# Tuning a minibinder against a PadR regulator domain

The binder covers a surface built from helices, strands and a protruding loop, where exposed aromatic rings lie among charged side chains. That surface belongs to a PadR transcription regulator N-terminal domain-containing protein from Pseudomonadota.

Target sequence: MPPATDKMPESRRTQMYKGVLELALMRLLQEGAQYGLKILDGLREEAGLELSEGTLYPLLHRLEKSGLIKSEWRHEAEASHPRKYYGLTAAGATELKAQGDIWLEMTERLNAFLKRGN

Starting binder, 64 residues: DFEELNKLADKFFELVEKHFPDGSEETNFFYKIFSFITENSPPDELIKALKELVDKLEEAIKSQ

Folding the sequences together gives this model.
Amino acid sequence: MPPATDKMPESRRTQMYKGVLELALMRLLQEGAQYGLKILDGLREEAGLELSEGTLYPLLHRLEKSGLIKSEWRHEAEASHPRKYYGLTAAGATELKAQGDIWLEMTERLNAFLKRGN
Amino acid sequence: DFEELNKLADKFFELVEKHFPDGSEETNFFYKIFSFITENSPPDELIKALKELVDKLEEAIKSQ
Repeated sequence: MPPATDKMPESRRTQMYKGVLELALMRLLQEGAQYGLKILDGLREEAGLELSEGTLYPLLHRLEKSGLIKSEWRHEAEASHPRKYYGLTAAGATELKAQGDIWLEMTERLNAFLKRGN
Repeated sequence: DFEELNKLADKFFELVEKHFPDGSEETNFFYKIFSFITENSPPDELIKALKELVDKLEEAIKSQ
């Protein structure tokens, strides 16, 4: 049964995936700095995570306040206007590896547990 | 020079975070406008558009 907020399946998915969102975002930025709408497209295309601007931008802001990413305005040579780019810091790359290792171990154990039974 | 843009963007982020829950309709509304402005505004209009967005946000906060 779709819930009353089914037009927003991402809200339930987003709540459940909060830690994955940070990991996925940092992983995406490992490939290079990107602006906000490109990040949204990348998360959808590469990780199957569909976020609203209202979910993405607070996450970016918090990661920057934590020193894991850094933003700057850029005017790329072929762009008609400047954009705000977000890039992974050295601290962010270290955190990405640490979180990725924990995630892989945690999901292996949890998957085994969830499949147990019967 | 991007100093003014940084100041306006920082102020916008802090005001939204302080006054509206993550994922709220207000947060979605203001960040959609922010995204539109930063993705579409010519250089000579970008600062003005961000100032207007911050002003609109401050008005919405005062109306709470």

All structures and binding effects here are computed, and none is measured. Target residues are labeled as such; all others are the binder's.

At the start, binder helix 1 runs past target W73 and H61, helix 2 crosses target G54, Y57 and L37, and helix 3 meets target W73 and P82. Each mutant is made from the incumbent, the best design so far, and its substitutions carry forward only if it displaces that design.

1. If you make F13I and K32R, predicted binding goes down. In helix 1, F13 rests against target Y57, H61 and K84, whereas isoleucine reaches only target H61. Position 32 grazes target E53 either way, so the missing ring is the likelier cause.

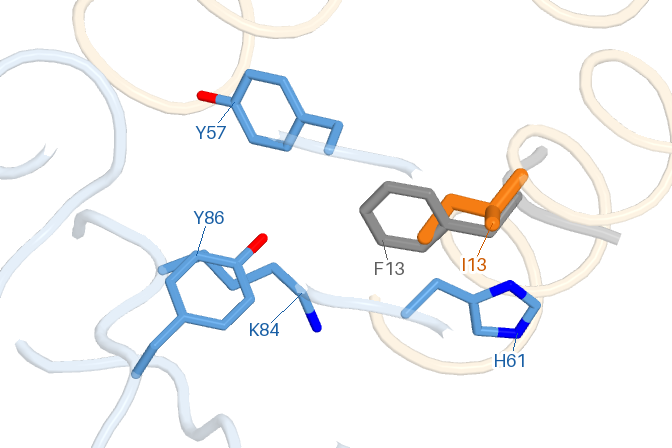
F13I beside target Y57, H61 and K84, with the old side chain gray, the new one orange and target residues blue. Here and below, any dashes link polar atoms that lie close in one sampled model; only those that persist from model to model count as bonds in the text.

2. Computationally, the mutant carrying K32R and P43A binds comparably to the incumbent. In helix 3, alanine keeps proline's contact with target P82 but gives up target H81, which suggests that this contact is dispensable.

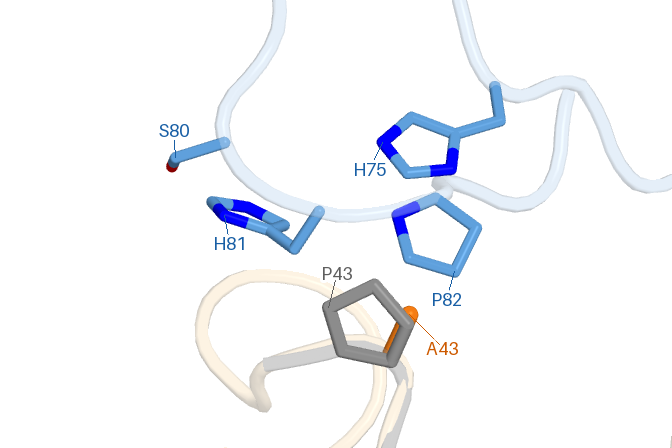
P43A beside target H81 and P82.

3. Y31A with K32R is predicted to leave binding about unchanged. Removing the helix 2 tyrosine ring loses target G54 and P58, while R32 now forms a salt bridge with target E53. That gain may offset the loss.

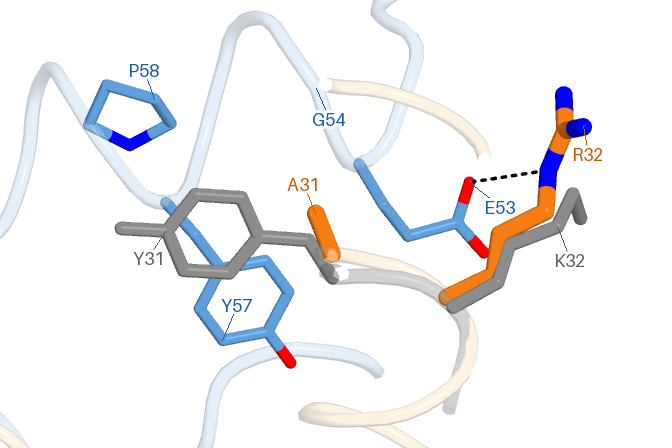
Y31A and K32R with target E53, G54, Y57 and P58.

4. Between the incumbent and the mutant with F34L and E39Q, the better predicted binder is the incumbent, by far. F34 lies against target Y57, and E39 touches target Y35 and L37 while pairing with target R83. The mutant cannot be placed reliably, so blaming the lost ring or the lost charge is conjecture.

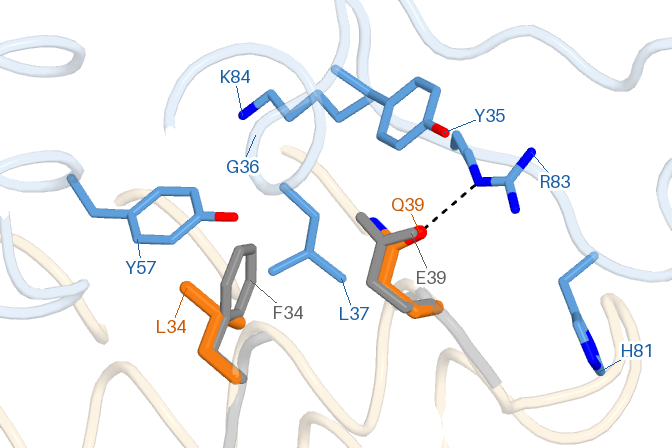
E39Q and F34L with target Y35, L37, Y57 and R83.

5. Make E14T, F34Q and L46I, and predicted binding falls sharply. In the incumbent, E14 hydrogen-bonds to target H61, F34 covers target Y57, and L46 nestles against target W73 and P82. No dependable complex emerges; polar glutamine may be a poor substitute for a ring, but its effect is not isolated.

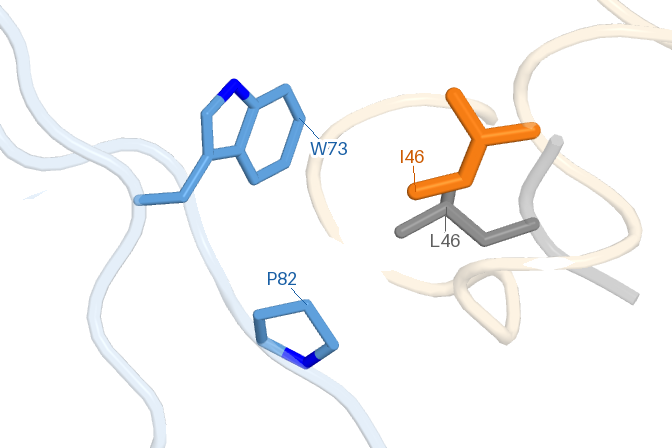
L46I beside target W73 and P82.

6. Computationally, the mutant carrying F2Y, N28E and E39D compares favorably with the incumbent, and replaces it. The shorter D39 trades the salt bridge to target R83 for a backbone hydrogen bond, and also bonds to the backbone of target L37. A short carboxylate suits a backbone NH, which may explain the gain, though all three substitutions could contribute. Y2 keeps target W73 but loses target P82, and E28 preserves the bonds to target S52 and G54.

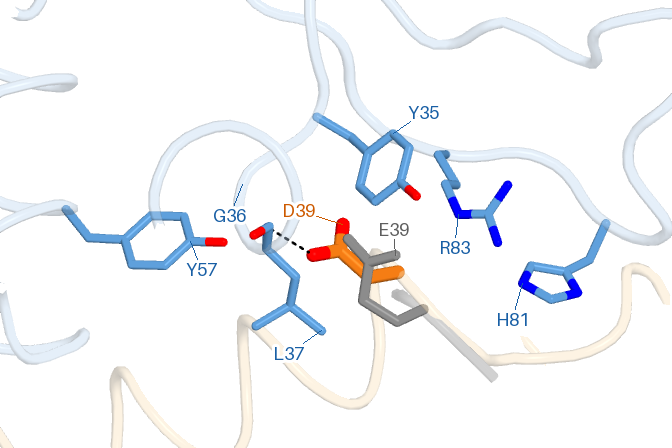
E39D among target Y35, L37, H81 and R83.

7. F13Y, E28N and N40G together are predicted to make little difference. Y13 keeps the ring contacts with target Y57 and H61 and adds a hydrogen bond to target Y86, while N28 bonds as E28 does. A backbone bond to target H81 shifts from D39 to G40.

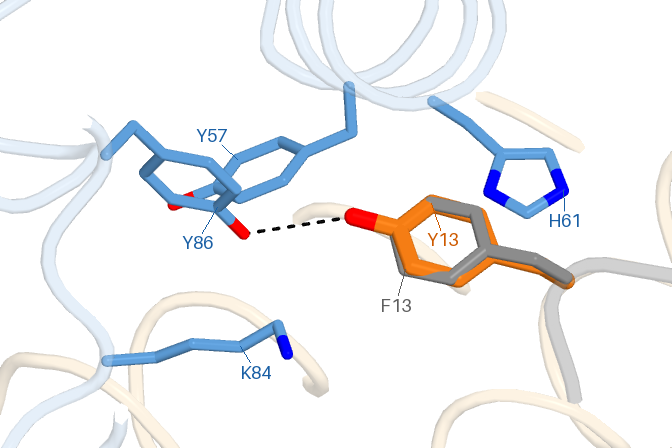
F13Y beside target Y57, H61 and Y86.

8. Of the incumbent and the mutant with E28R and F34Y, the incumbent is predicted to bind better. Y34 gains a hydrogen bond to target K84, but R28 loses the bonds to target S52 and the target G54 backbone, and K32 parts from target E53. Arginine's side chain cannot accept hydrogen bonds, a plausible reason for the decline.

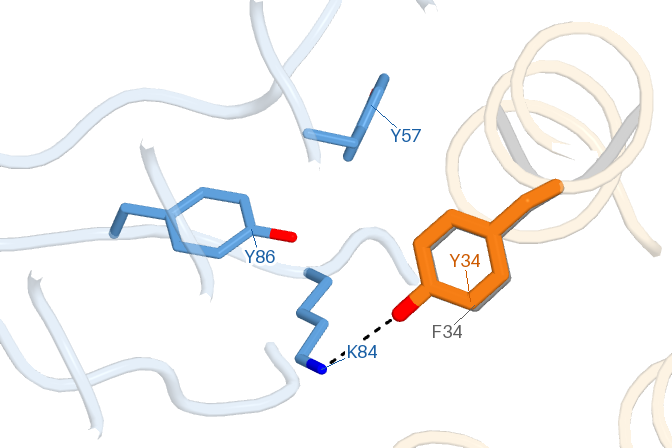
F34Y beside target Y57, K84 and Y86.

9. If you make Y31E and S41R, expected binding drops steeply. Y31 spreads over target E53, G54, Y57 and P58, while the loop residue S41 only skims target H81 and P82. The mutant's placement is uncertain, but E31 might repel target E53.

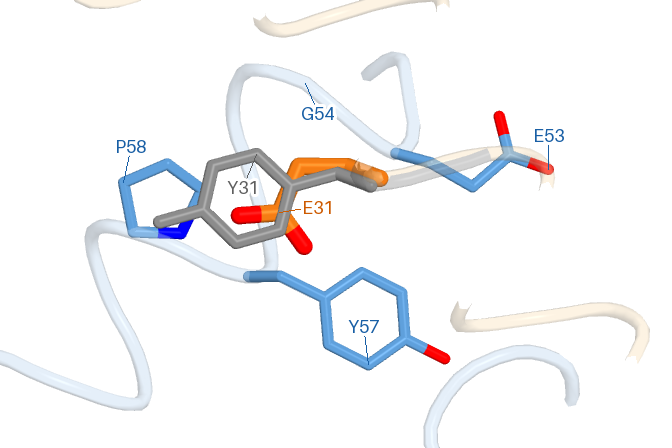
Y31E with target E53, G54, Y57 and P58.

10. Computationally, the mutant carrying T38G, D39W and L50I binds far less well than the incumbent. T38 and L50 both touch target W73, and D39 bonds to the target L37 backbone. There is no trustworthy complex to inspect; tryptophan may crowd that site, and glycine may loosen helix 2.

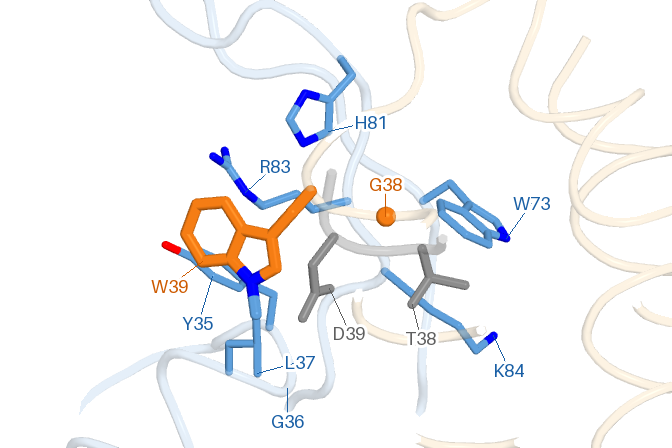
D39W and T38G with target L37, W73, H81 and R83.

11. Y31W, D39Y and S41H are predicted to weaken binding greatly. W31 keeps tyrosine's partners, and H41 remains peripheral. Y39 still touches target Y35 and L37 but loses the hydrogen bonds to target L37 and R83, making it the leading suspect.

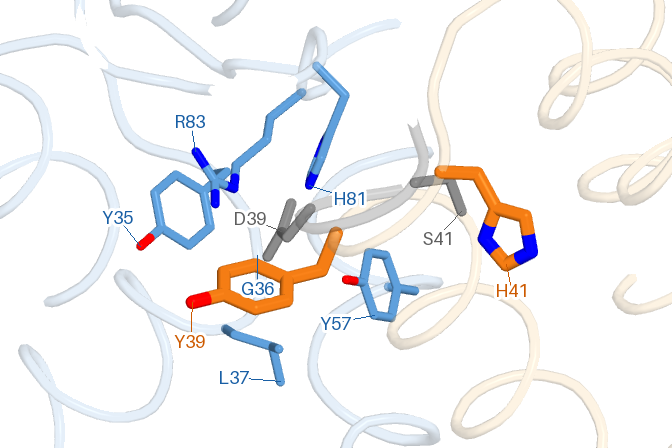
D39Y and S41H with target Y35, L37, H81 and R83.

12. Set the mutant with F13Y and Y31R against the incumbent, and the predictions strongly prefer the incumbent. Both original rings contact target Y57, and the mutant finds no convincing binding arrangement. Since mutant 7 tolerates Y13, suspicion falls on R31, whose charge may sit poorly against target Y57 and P58.

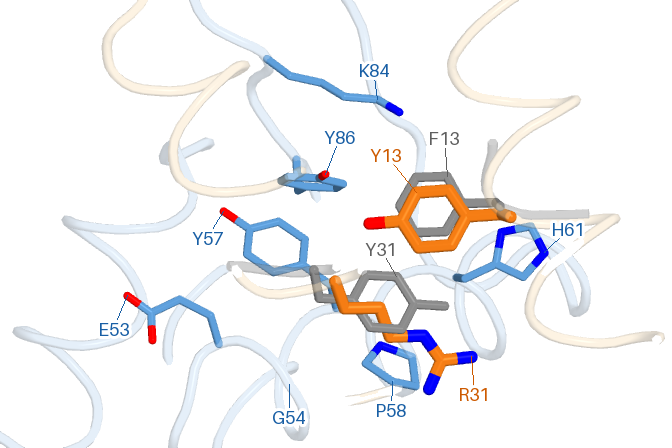
Y31R and F13Y with target E53, Y57, P58 and H61.

13. Make E17H, F34V and D39E, and predicted binding goes far down. The original residues contact target H61, Y57 and L37, respectively, but the new contacts cannot be assigned. The starting design accommodates E39, so V34 or H17 seems likelier to explain so large a drop.

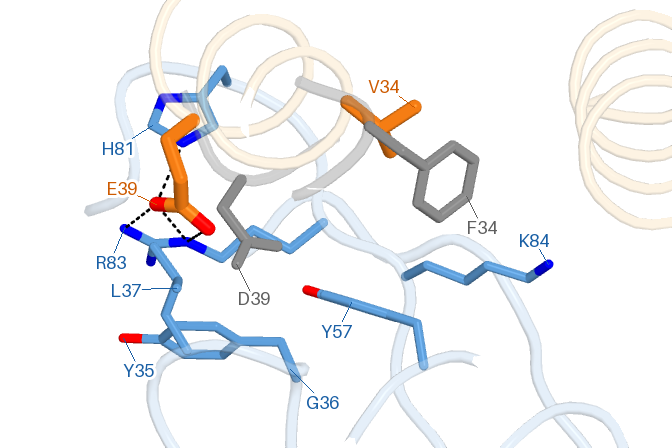
D39E and F34V with target L37, Y57 and R83.

14. Computationally, the mutant carrying Y31A and D39K compares unfavorably with the incumbent. K39 loses aspartate's hydrogen bonds and merely brushes target L37 and H81, perhaps repelled by target R83. A31 again gives up target G54 and P58, and K32 loses its salt bridge to target E53.

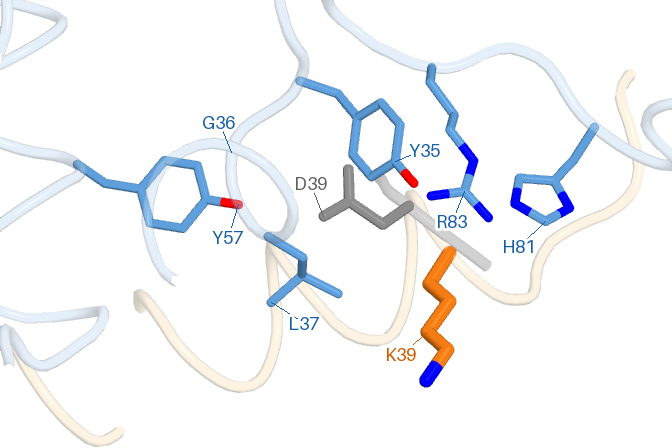
D39K among target L37, H81 and R83.

15. Y2G with F13L is predicted to weaken binding. G2 all but loses target W73, and L13, like isoleucine earlier, reaches target H61 but not target Y57. Either missing helix 1 ring could account for the decline.

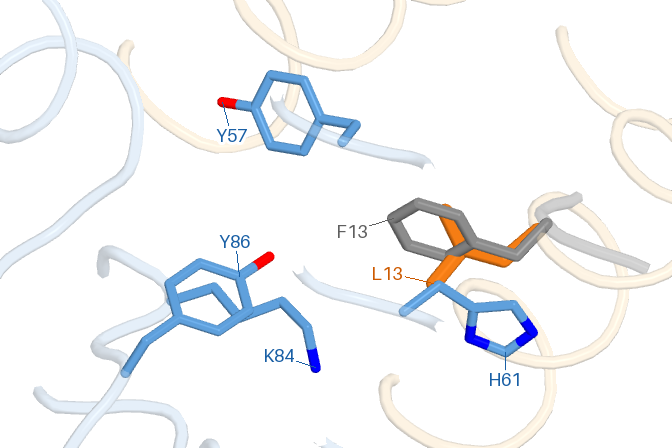
F13L beside target Y57 and H61.

16. Between the incumbent and the mutant with A9Y and N40Y, the better predicted binder is the mutant, which becomes the incumbent. In helix 1, A9 hardly reaches target K84, whereas Y9 lies against target K84 and Y86 and hydrogen-bonds to the latter. In helix 2, Y40 turns a glancing contact with target L37 into packing. Both rings plausibly cover underused surface.

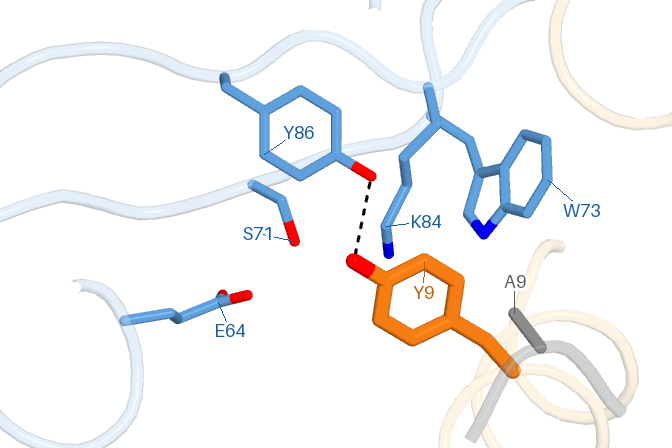
A9Y beside target W73, K84 and Y86.

17. If you make E28D, T38S and P43V, predicted binding falls a long way. The shorter D28 holds the target G54 backbone but loses target S52. S38, lacking threonine's methyl group, scarcely meets target W73, and V43 loses target H81. These small losses may add up, helped by broken links to target K84 and E53.

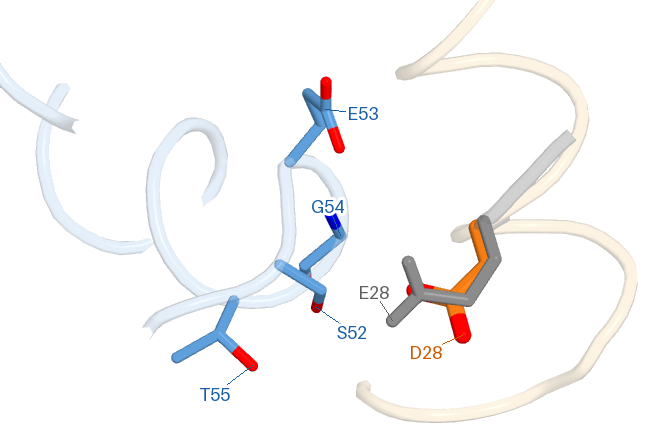
E28D beside target S52, E53 and G54.

18. Computationally, the mutant carrying T38L and D44E binds better than the incumbent and takes its place. T38 contacts target W73, while the larger, nonpolar leucine spans target W73 and Y57. Position 44, in helix 3, makes no lasting contact in either form, so leucine is the likelier contributor, although it is not tested alone.

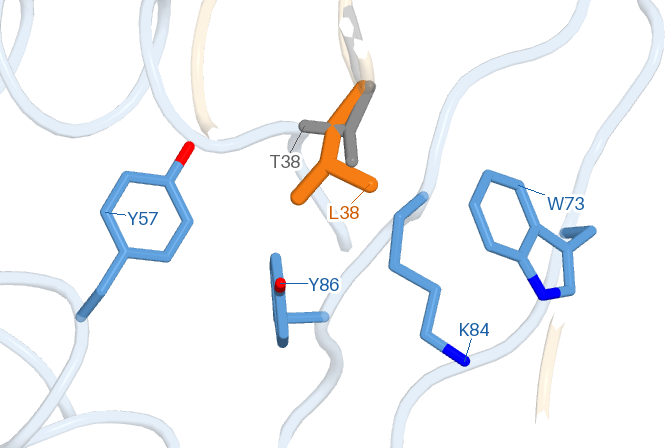
T38L with target Y57, W73, K84 and Y86.

The best design overall is mutant 18, which carries F2Y, A9Y, N28E, T38L, E39D, N40Y and D44E. It is predicted to bind far better than the start, with a confidently modelled interface.

Final sequence: DYEELNKLYDKFFELVEKHFPDGSEETEFFYKIFSFILDYSPPEELIKALKELVDKLEEAIKSQ

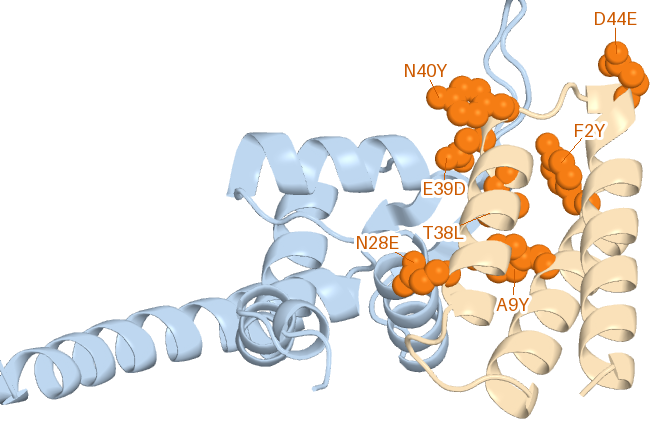
The final complex, with the target pale blue, the binder pale orange and side chains that differ from the start as orange spheres.

The predictions favor a binder that covers target Y57 and W73 with aromatic and nonpolar side chains. F13, Y31 and F34 surround target Y57; Y2, L5 and L46 meet target W73; and L38 bridges the two. Tyrosines at 9 and 40 extend the coverage to target K84, Y86 and L37.

Around this core, they favor well-fitted polar groups: aspartate at 39 for the target L37 backbone, glutamate or asparagine at 28 for target S52 and G54, and a positive side chain at 32 near target E53.

They disfavor designs with aliphatic residues at 13, nonaromatic residues at 34, charges at 31, arginine or aspartate at 28, very small residues at 38, or bulky or positive ones at 39. Because every mutant combines substitutions, each of these preferences remains an inference.